# Fitting a minibinder to a bacterial HEPN domain protein

A tryptophan sits on one helix of our target, a bacterial HEPN domain-containing protein, in a site that mixes hydrophobic and charged side chains beside a long loop.

The target sequence: MRAEAERWFRFAEEDLRVAALVFEEQIYTQTCFHAQQAVEKILKGLLVYQERLPPKTHALLYLWEQLSPNPLSDFKEEISLLNLFYAPTRYPDALPGSLPDGYPSKDIAEKALQWATAIYQRAQEYIKRSAIE

The starting binder, 83 residues long: SNEKMTFTMKQARELMEQIVAKLRANGFTFTEDQKLMIRLVIIVSSGSTKDEIVEALGQLGSKLPPAKRERMVALIREVLDQQ

Structure prediction before any mutation:
Amino acid sequence: MRAEAERWFRFAEEDLRVAALVFEEQIYTQTCFHAQQAVEKILKGLLVYQERLPPKTHALLYLWEQLSPNPLSDFKEEISLLNLFYAPTRYPDALPGSLPDGYPSKDIAEKALQWATAIYQRAQEYIKRSAIE
Amino acid sequence: SNEKMTFTMKQARELMEQIVAKLRANGFTFTEDQKLMIRLVIIVSSGSTKDEIVEALGQLGSKLPPAKRERMVALIREVLDQQ
């Protein structure tokens, strides 16, 4: 269980490293995708750490809701917004479903990376505190 | 104007809801992903002028026919003028 949670966190850290590298290369679609992927792995790692089977889903808010205790309780809005970047598949309803040319912007990718980094740091702090006790 | 607008996460959601409501009343419809994108643009535009925010939101309609995009931009500006 601890070893499995550590694997999730290692892969999440790798996604953050990729997101940061592609951000510097101005590839903002990949920045946002890897930021979202990091958070999915963080959430699954936390669930495994809490001795729960993570659901096979990409719905970040659903994973977030399963955490008890929830060390990410103040990140609900950020997690909801990050879920936008899971899949580029869009289904048109009324307005064009695809993103405009030039989106996600640099500012959007920067926020996604910042949010994913903060969530990772909070998860690491939670685990450190629990391991010391 | 040159005055900068700032938004908390709550204020960004509330402004997004007002914009969506105004646009729906005028014949636009939205997916949930499109609403989230409007909210995200508002969040990243915090610290910008009204004109810059209208431009950023207007770019979300860049693939609409020009007349429809101009109408969307005008409606967004009406909402921001009331803030």
């Amino acid at each position: 269980m601890r070893a499995e949670a550590e694997r999730w966190f290692r892969f999440a850290e790798e996604d953050l490293r990729v997101a940061a590298l592609v951000f510097e290369e101005q590839i903002y679609t990949q920045t946002c995708f890897h930021a979202q992927q990091a958070v999915e792995k963080i959430l699954k790692g936390l669930l495994v750490y809490q001795e729960r089977l993570p659901p096979k889903t990409h719905a970040l808010l659903y994973l977030w809701e399963q955490l008890s205790p929830n060390p990410l309780s103040d990140f609900k809005e950020e997690i909801s917004l990050l879920n936008l970047f899971y899949a580029p598949t869009r289904y048109p309803d009324a307005l064009p479903g695809s993103l405009p040319d030039g989106y996600p912007s640099k500012d959007i990718a920067e926020k996604a990376l910042q949010w994913a980094t903060a969530i990772y740091q909070r998860a690491q702090e939670y685990i450190k505190r629990s391991a010391i006790e | 104007s040159n005055e900068k607008m700032t938004f908390t996460m709550k204020q960004a959601r509330e402004l997004m809801e007002q914009i969506v409501a105004k646009l729906r009343a005028n014949g636009f419809t939205f997916t949930e992903d499109q609403k989230l994108m409007i909210r995200l643009v508002i969040i990243v535009s915090s610290g910008s002028t009204k004109d810059e925010i209208v431009e950023a939101l207007g770019q979300l309609g860049s693939k609409l026919p020009p007349a429809k995009r101009e109408r969307m931009v005008a409606l967004i500006r009406e909402v921001l003028d009331q803030q």

Every structure here is a prediction, and every verdict on binding is computed from those structures rather than measured.

At the start, binder helix 2 lies against target residues including L81, L84, F85, I108 and W115, while helix 3 reaches the target loop at P100 and Y103. We compare each variant with the best design so far, called the reference.

## 1. F28L

What happens to binding when the binder carries F28L? It is predicted to stay level. Neither side chain at this loop position makes lasting contact with the target. Binder M9 newly meets target W115, without evident benefit, and we keep the reference.

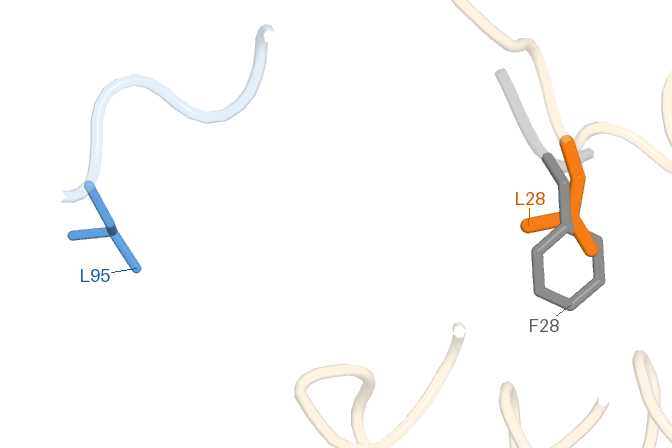
F28L near target L95, with the old side chain gray, the new one orange and the target's residues blue. Dashes in these pictures mark polar contacts in a single prediction; some don't hold up in repeat predictions, and the text doesn't count them.

## 2. R39K and V44H

Do R39K and V44H make a weaker or stronger partner? Far weaker, the prediction says. In the reference, both sit on helix 2: R39 forms a salt bridge with target E77, and V44 nestles against D107, I108 and K111. The variant cannot be placed reliably. Histidine may crowd the valine's space, but we cannot separate the two changes.

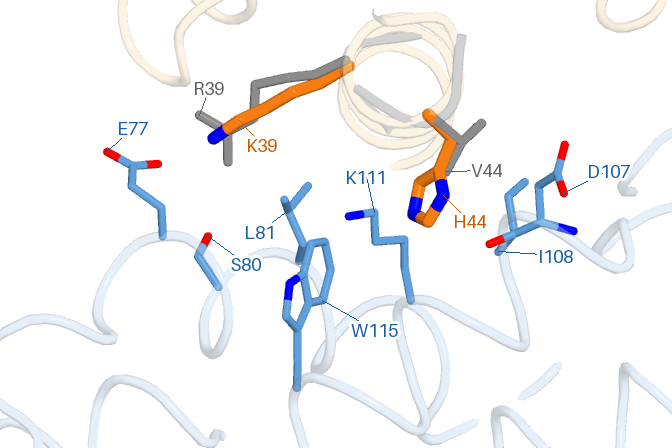
V44H and R39K laid onto the reference pose, with target E77, L81, D107, I108 and K111.

## 3. F30Y and A56G

Would you call F30Y with A56G a gain, a loss or neutral? Neutral, as modelled. Loop residue Y30 grazes target P92. On helix 3, the G56 backbone hydrogen-bonds to target Y103, which alanine only brushed, and binder Q59 engages D101 and Y103. These extra contacts bring no clear advantage, so neither change is kept.

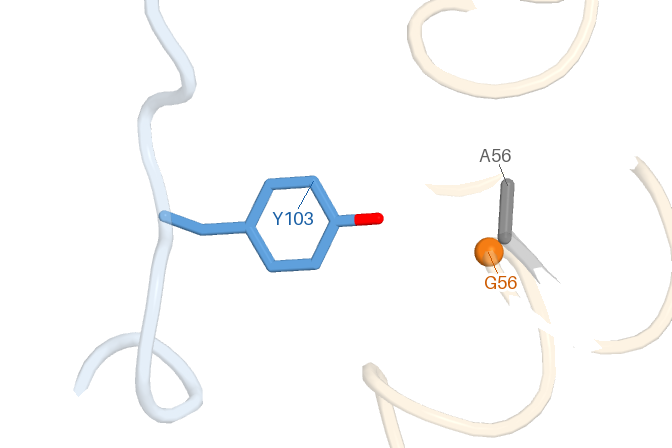
A56G beside target Y103.

## 4. T31I and Q59E

Would a binder built with T31I and Q59E beat the reference? Probably not; it is predicted to fall far short, with no trustworthy placement on the target. Beforehand, loop residue T31 has no stable contact, and Q59 on helix 3 only skims target P100 and Y103. Such sparse contacts do not explain the loss.

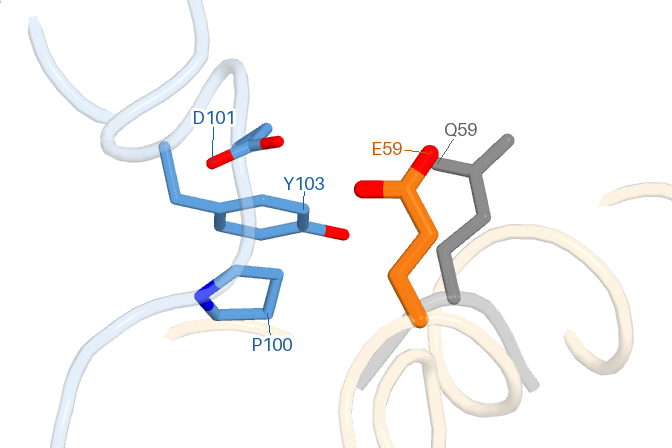
Q59E laid onto the reference pose, near target P100, D101 and Y103.

## 5. Q59H

What would you expect from Q59H? Expect roughly unchanged binding. The histidine ring rests more fully on target P100 and Y103 than glutamine does, but neighbouring binder L60 loses its packing against P100. One contact may simply replace another, and the reference stands.

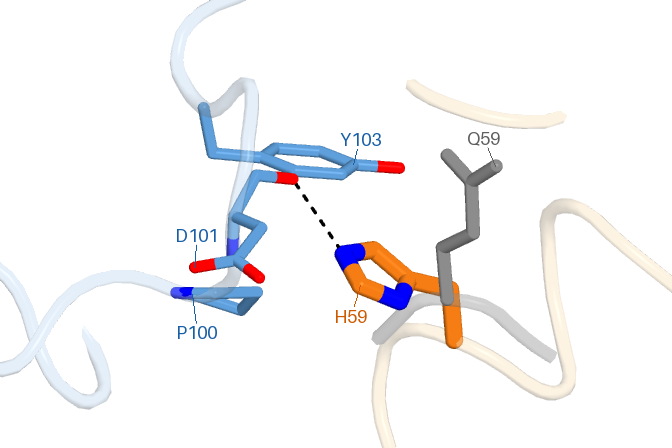
Q59H with target P100, D101 and Y103.

## 6. D33H

How does binding respond to D33H? It deteriorates in the prediction. Aspartate and histidine at this helix 2 position both lie against target L84, so the contacts leave the cause open. The smaller size or negative charge of aspartate may matter.

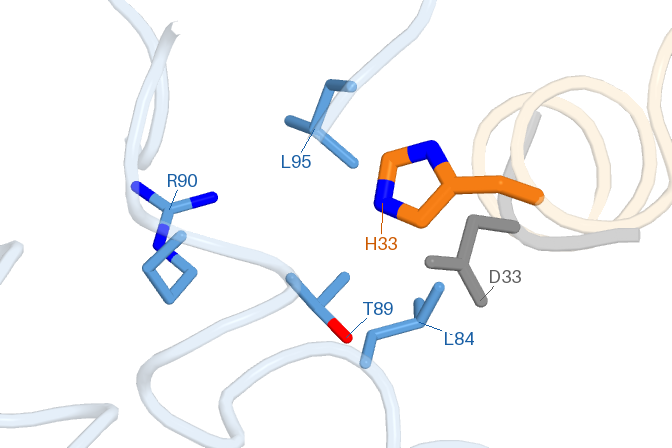
D33H with target L84, T89, R90 and L95.

## 7. L36K

Is the L36K variant a weaker or stronger partner? Stronger, by prediction. Leucine on helix 2 leans on target L81. Lysine keeps that contact, adds L84 and hydrogen-bonds to the S80 backbone. Its long carbon chain plausibly does the leucine's job while its amino group reaches a polar partner. This variant becomes the reference.

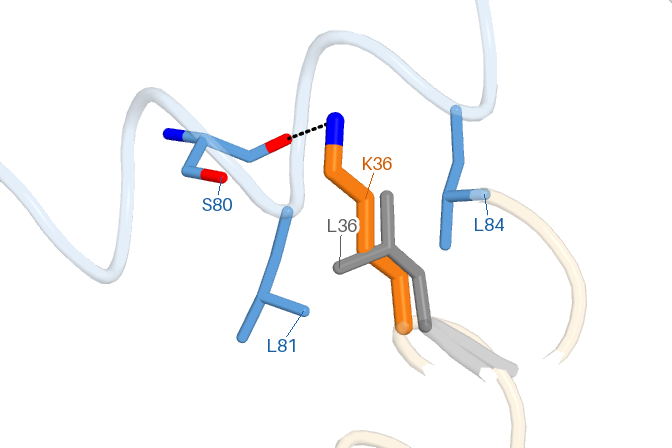
L36K with target S80, L81 and L84.

## 8. I43A

Is I43A a gain, a loss or neutral? A predicted loss. Isoleucine on helix 2 rests against target W115, and alanine seems too short to reach the ring. Binder K36 also lets go of target L81. New contacts, from binder R39 to S80 and binder L40 to L81, apparently cannot compensate.

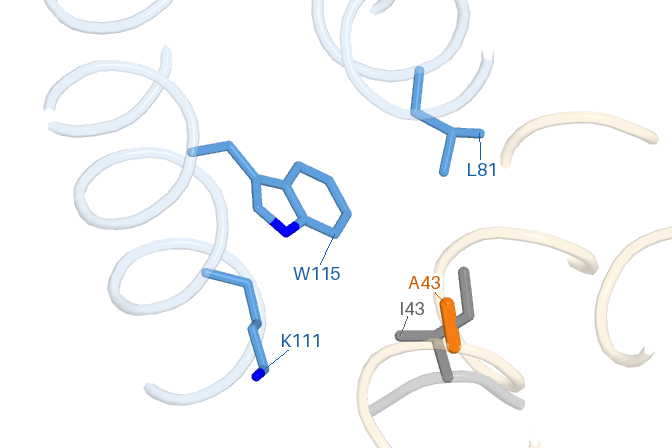
I43A with target L81, K111 and W115.

## 9. M37K and Q59E

Would M37K with Q59E outdo the reference? Probably not; computed binding is far weaker. M37 on helix 2 lightly touches target L84, L99, Y103 and I108, whereas lysine retains only L84. Binder E59 brushes P100 but no longer Y103. The binder shifts, and its L60 and K63 lose contacts with the target loop, including the salt bridge to D101. A charge in hydrophobic surroundings is a plausible cause, though M37K is never tested alone.

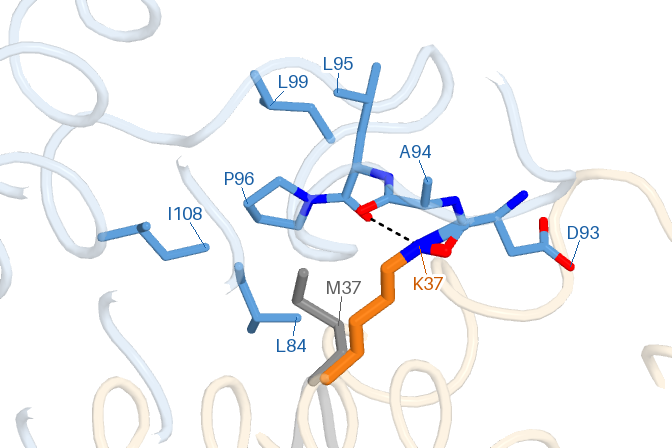
M37K with target L84, L95, L99 and I108.

## 10. Q82E

What should we expect if Q82E is applied? Expect about the same binding. This helix 4 position has no lasting target contact with either side chain. Binder K63 loses a hydrogen bond to the target L99 backbone at no apparent cost, and we keep the reference.

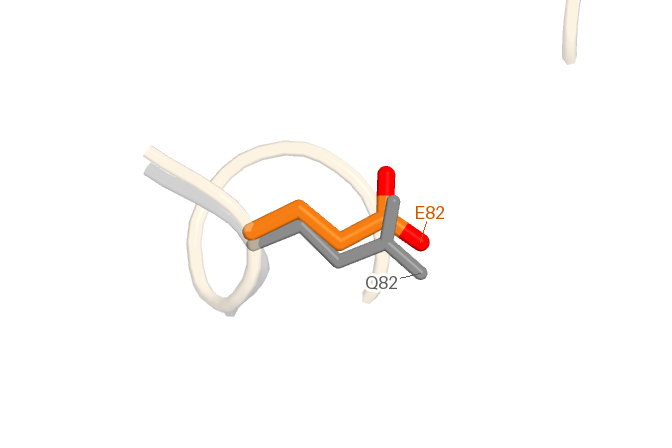
Q82E, with no target residue close enough to draw.

## 11. R39M and Q59E

What happens when the binder carries R39M and Q59E? Predicted binding improves. Methionine gives up the salt bridge to target E77 but stays against L81, while E59 skims P100 and Y103 much as glutamine does. Binder K63 loses its hydrogen bond to L99. Exposed salt bridges often contribute little, and methionine may suit L81, but no new contact explains the gain. Both changes enter the reference and share the credit.

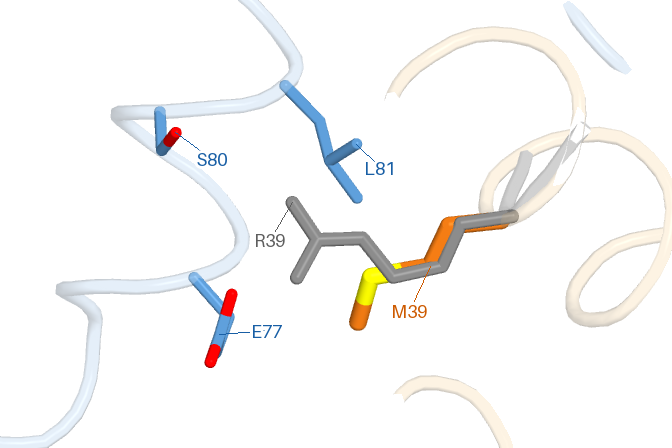
R39M with target E77, S80 and L81.

## 12. L60F

Does L60F give a weaker or stronger partner? Weaker, as modelled. Leucine on helix 3 lightly touches target S98, L99, P100 and Y103; phenylalanine grazes only S98. The larger, rigid ring probably fits this loop less well.

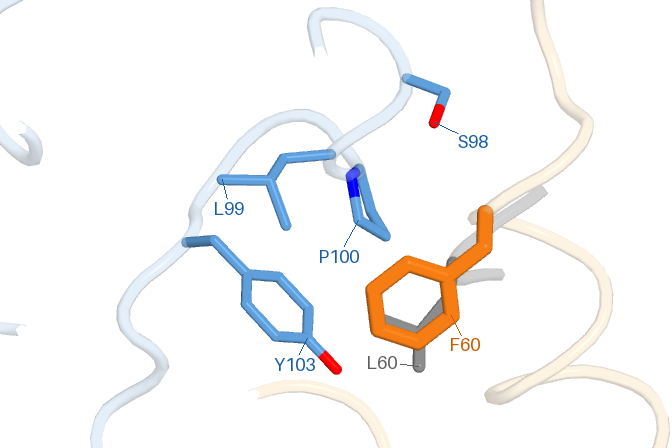
L60F with target S98, L99, P100 and Y103.

## 13. S48K and S62A

Are S48K and S62A together a gain, a loss or neutral? Neutral, by prediction. Both lie in binder loops. K48 picks up a glancing contact with target D107, while A62 drops one with P100. These seem too peripheral to matter, and neither is kept.

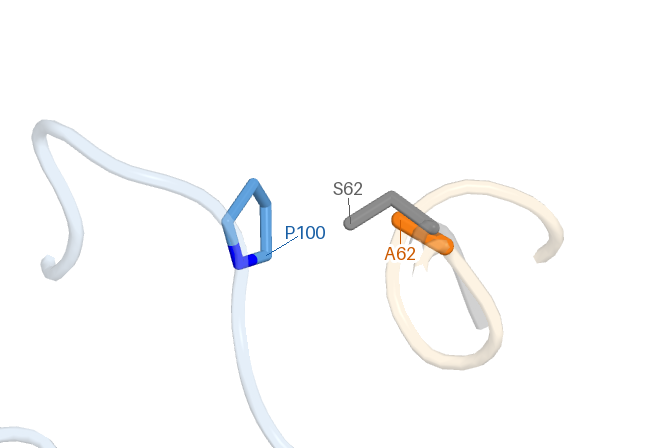
S62A near target P100.

## 14. V44N

If we built V44N, would it beat the reference? Probably not; it is predicted to fall far short. Valine fits against target D107, I108 and K111, and with asparagine no reliable complex emerges. The two are similar in size, so burying a polar amide against I108 is a likely problem. V44H may have suffered similarly in variant 2.

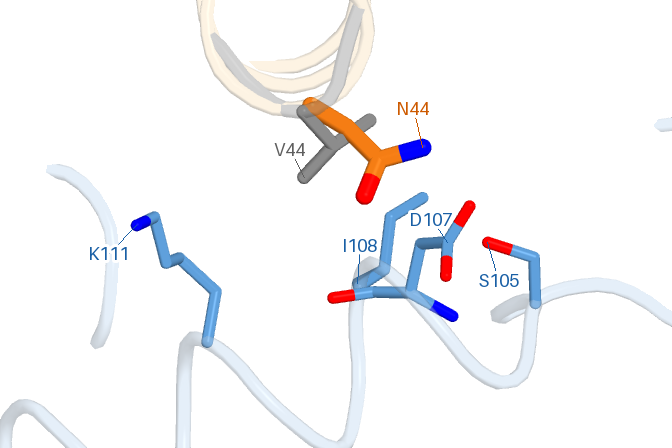
V44N laid onto the reference pose, with target S105, D107, I108 and K111.

## 15. M9Q

What would you expect of M9Q? Expect weaker binding. Methionine on helix 1 lies along target E77 and E78. Glutamine trades that packing for a hydrogen bond to E78, while binder M39 gains contact with E77. Glutamates have carbon stems, and covering them may be worth more than a bond that competes with water.

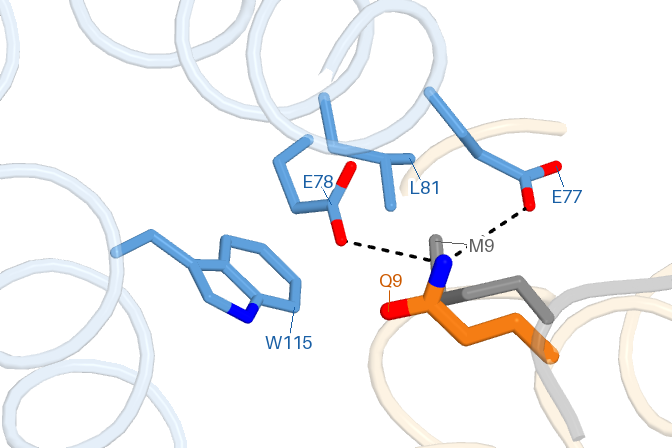
M9Q with target E77, E78, L81 and W115.

## 16. Q34H and M39E

What do Q34H and M39E do to binding? It stays level in the prediction. On helix 2, H34 exchanges faint contacts with target L95 and P96 for one with S98. E39 still meets L81 and also lies against E77, despite their like charges. Binder L40 gains L81 as V44 loses K111. These effects may cancel, and the reference stays.

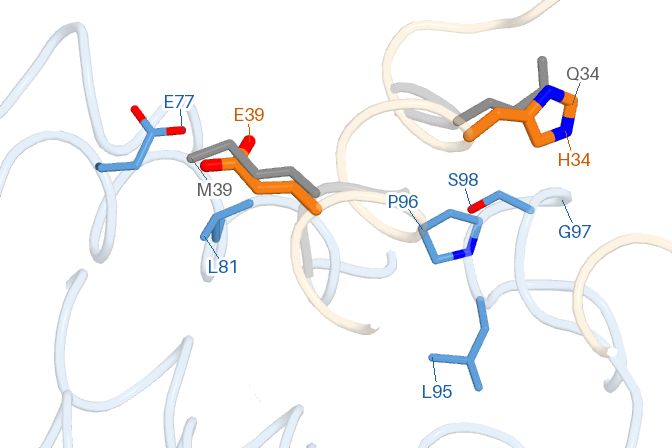
Q34H and M39E with target E77, L81, L95, P96 and S98.

## 17. E59Y and L60V

Is a binder with E59Y and L60V a weaker or stronger partner? Weaker, as computed. Tyrosine settles against target Y103, but the shorter valine keeps only a light touch on P100. Losing leucine's reach across the loop may outweigh the new aromatic contact, though either change could be responsible.

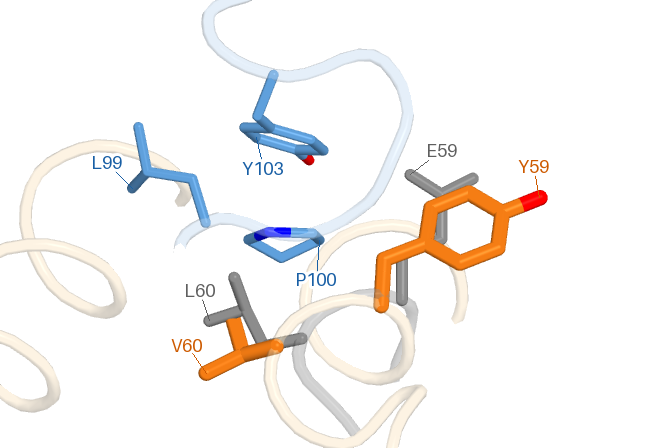
E59Y and L60V with target L99, P100 and Y103.

## What this target wants

The best design is variant 11, which carries L36K, R39M and Q59E and is predicted to bind far better than the start.

Its sequence: SNEKMTFTMKQARELMEQIVAKLRANGFTFTEDQKKMIMLVIIVSSGSTKDEIVEALGELGSKLPPAKRERMVALIREVLDQQ

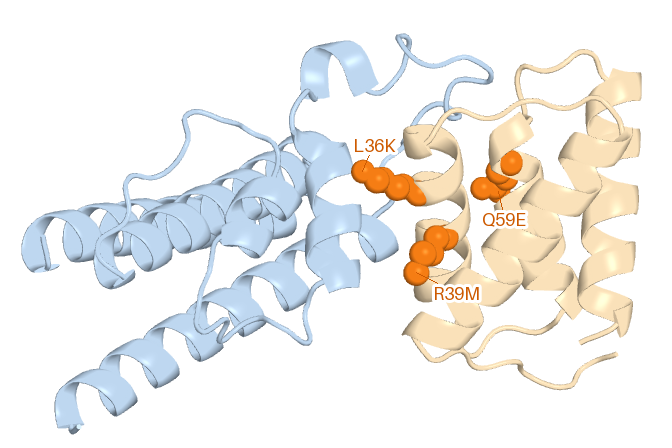
The final complex, with the target pale blue, the binder pale orange and side chains that differ from the start as orange spheres.

The predictions favor a hydrophobic face on binder helix 2: V44 against target D107, I108 and K111, I43 against W115, and M37 against L99. Binder L40, never varied, joins them against F85, I108 and W115. Alongside, they favor lysine at 36, which both packs against target L81 and bonds to the S80 backbone, and aspartate over histidine at 33. Position 39 seems more tolerant, since arginine, methionine and glutamate all reach L81.

On helix 1, methionine at 9 is preferred along target E77 and E78, and binder R13 supplies the final design's salt bridge to E77. On helix 3, leucine at 60 fares best, light as its contacts are. The predictions argue against polar side chains at 44 or 9, a shortened one at 43, a bulky ring at 60 and, less certainly, a charge at 37.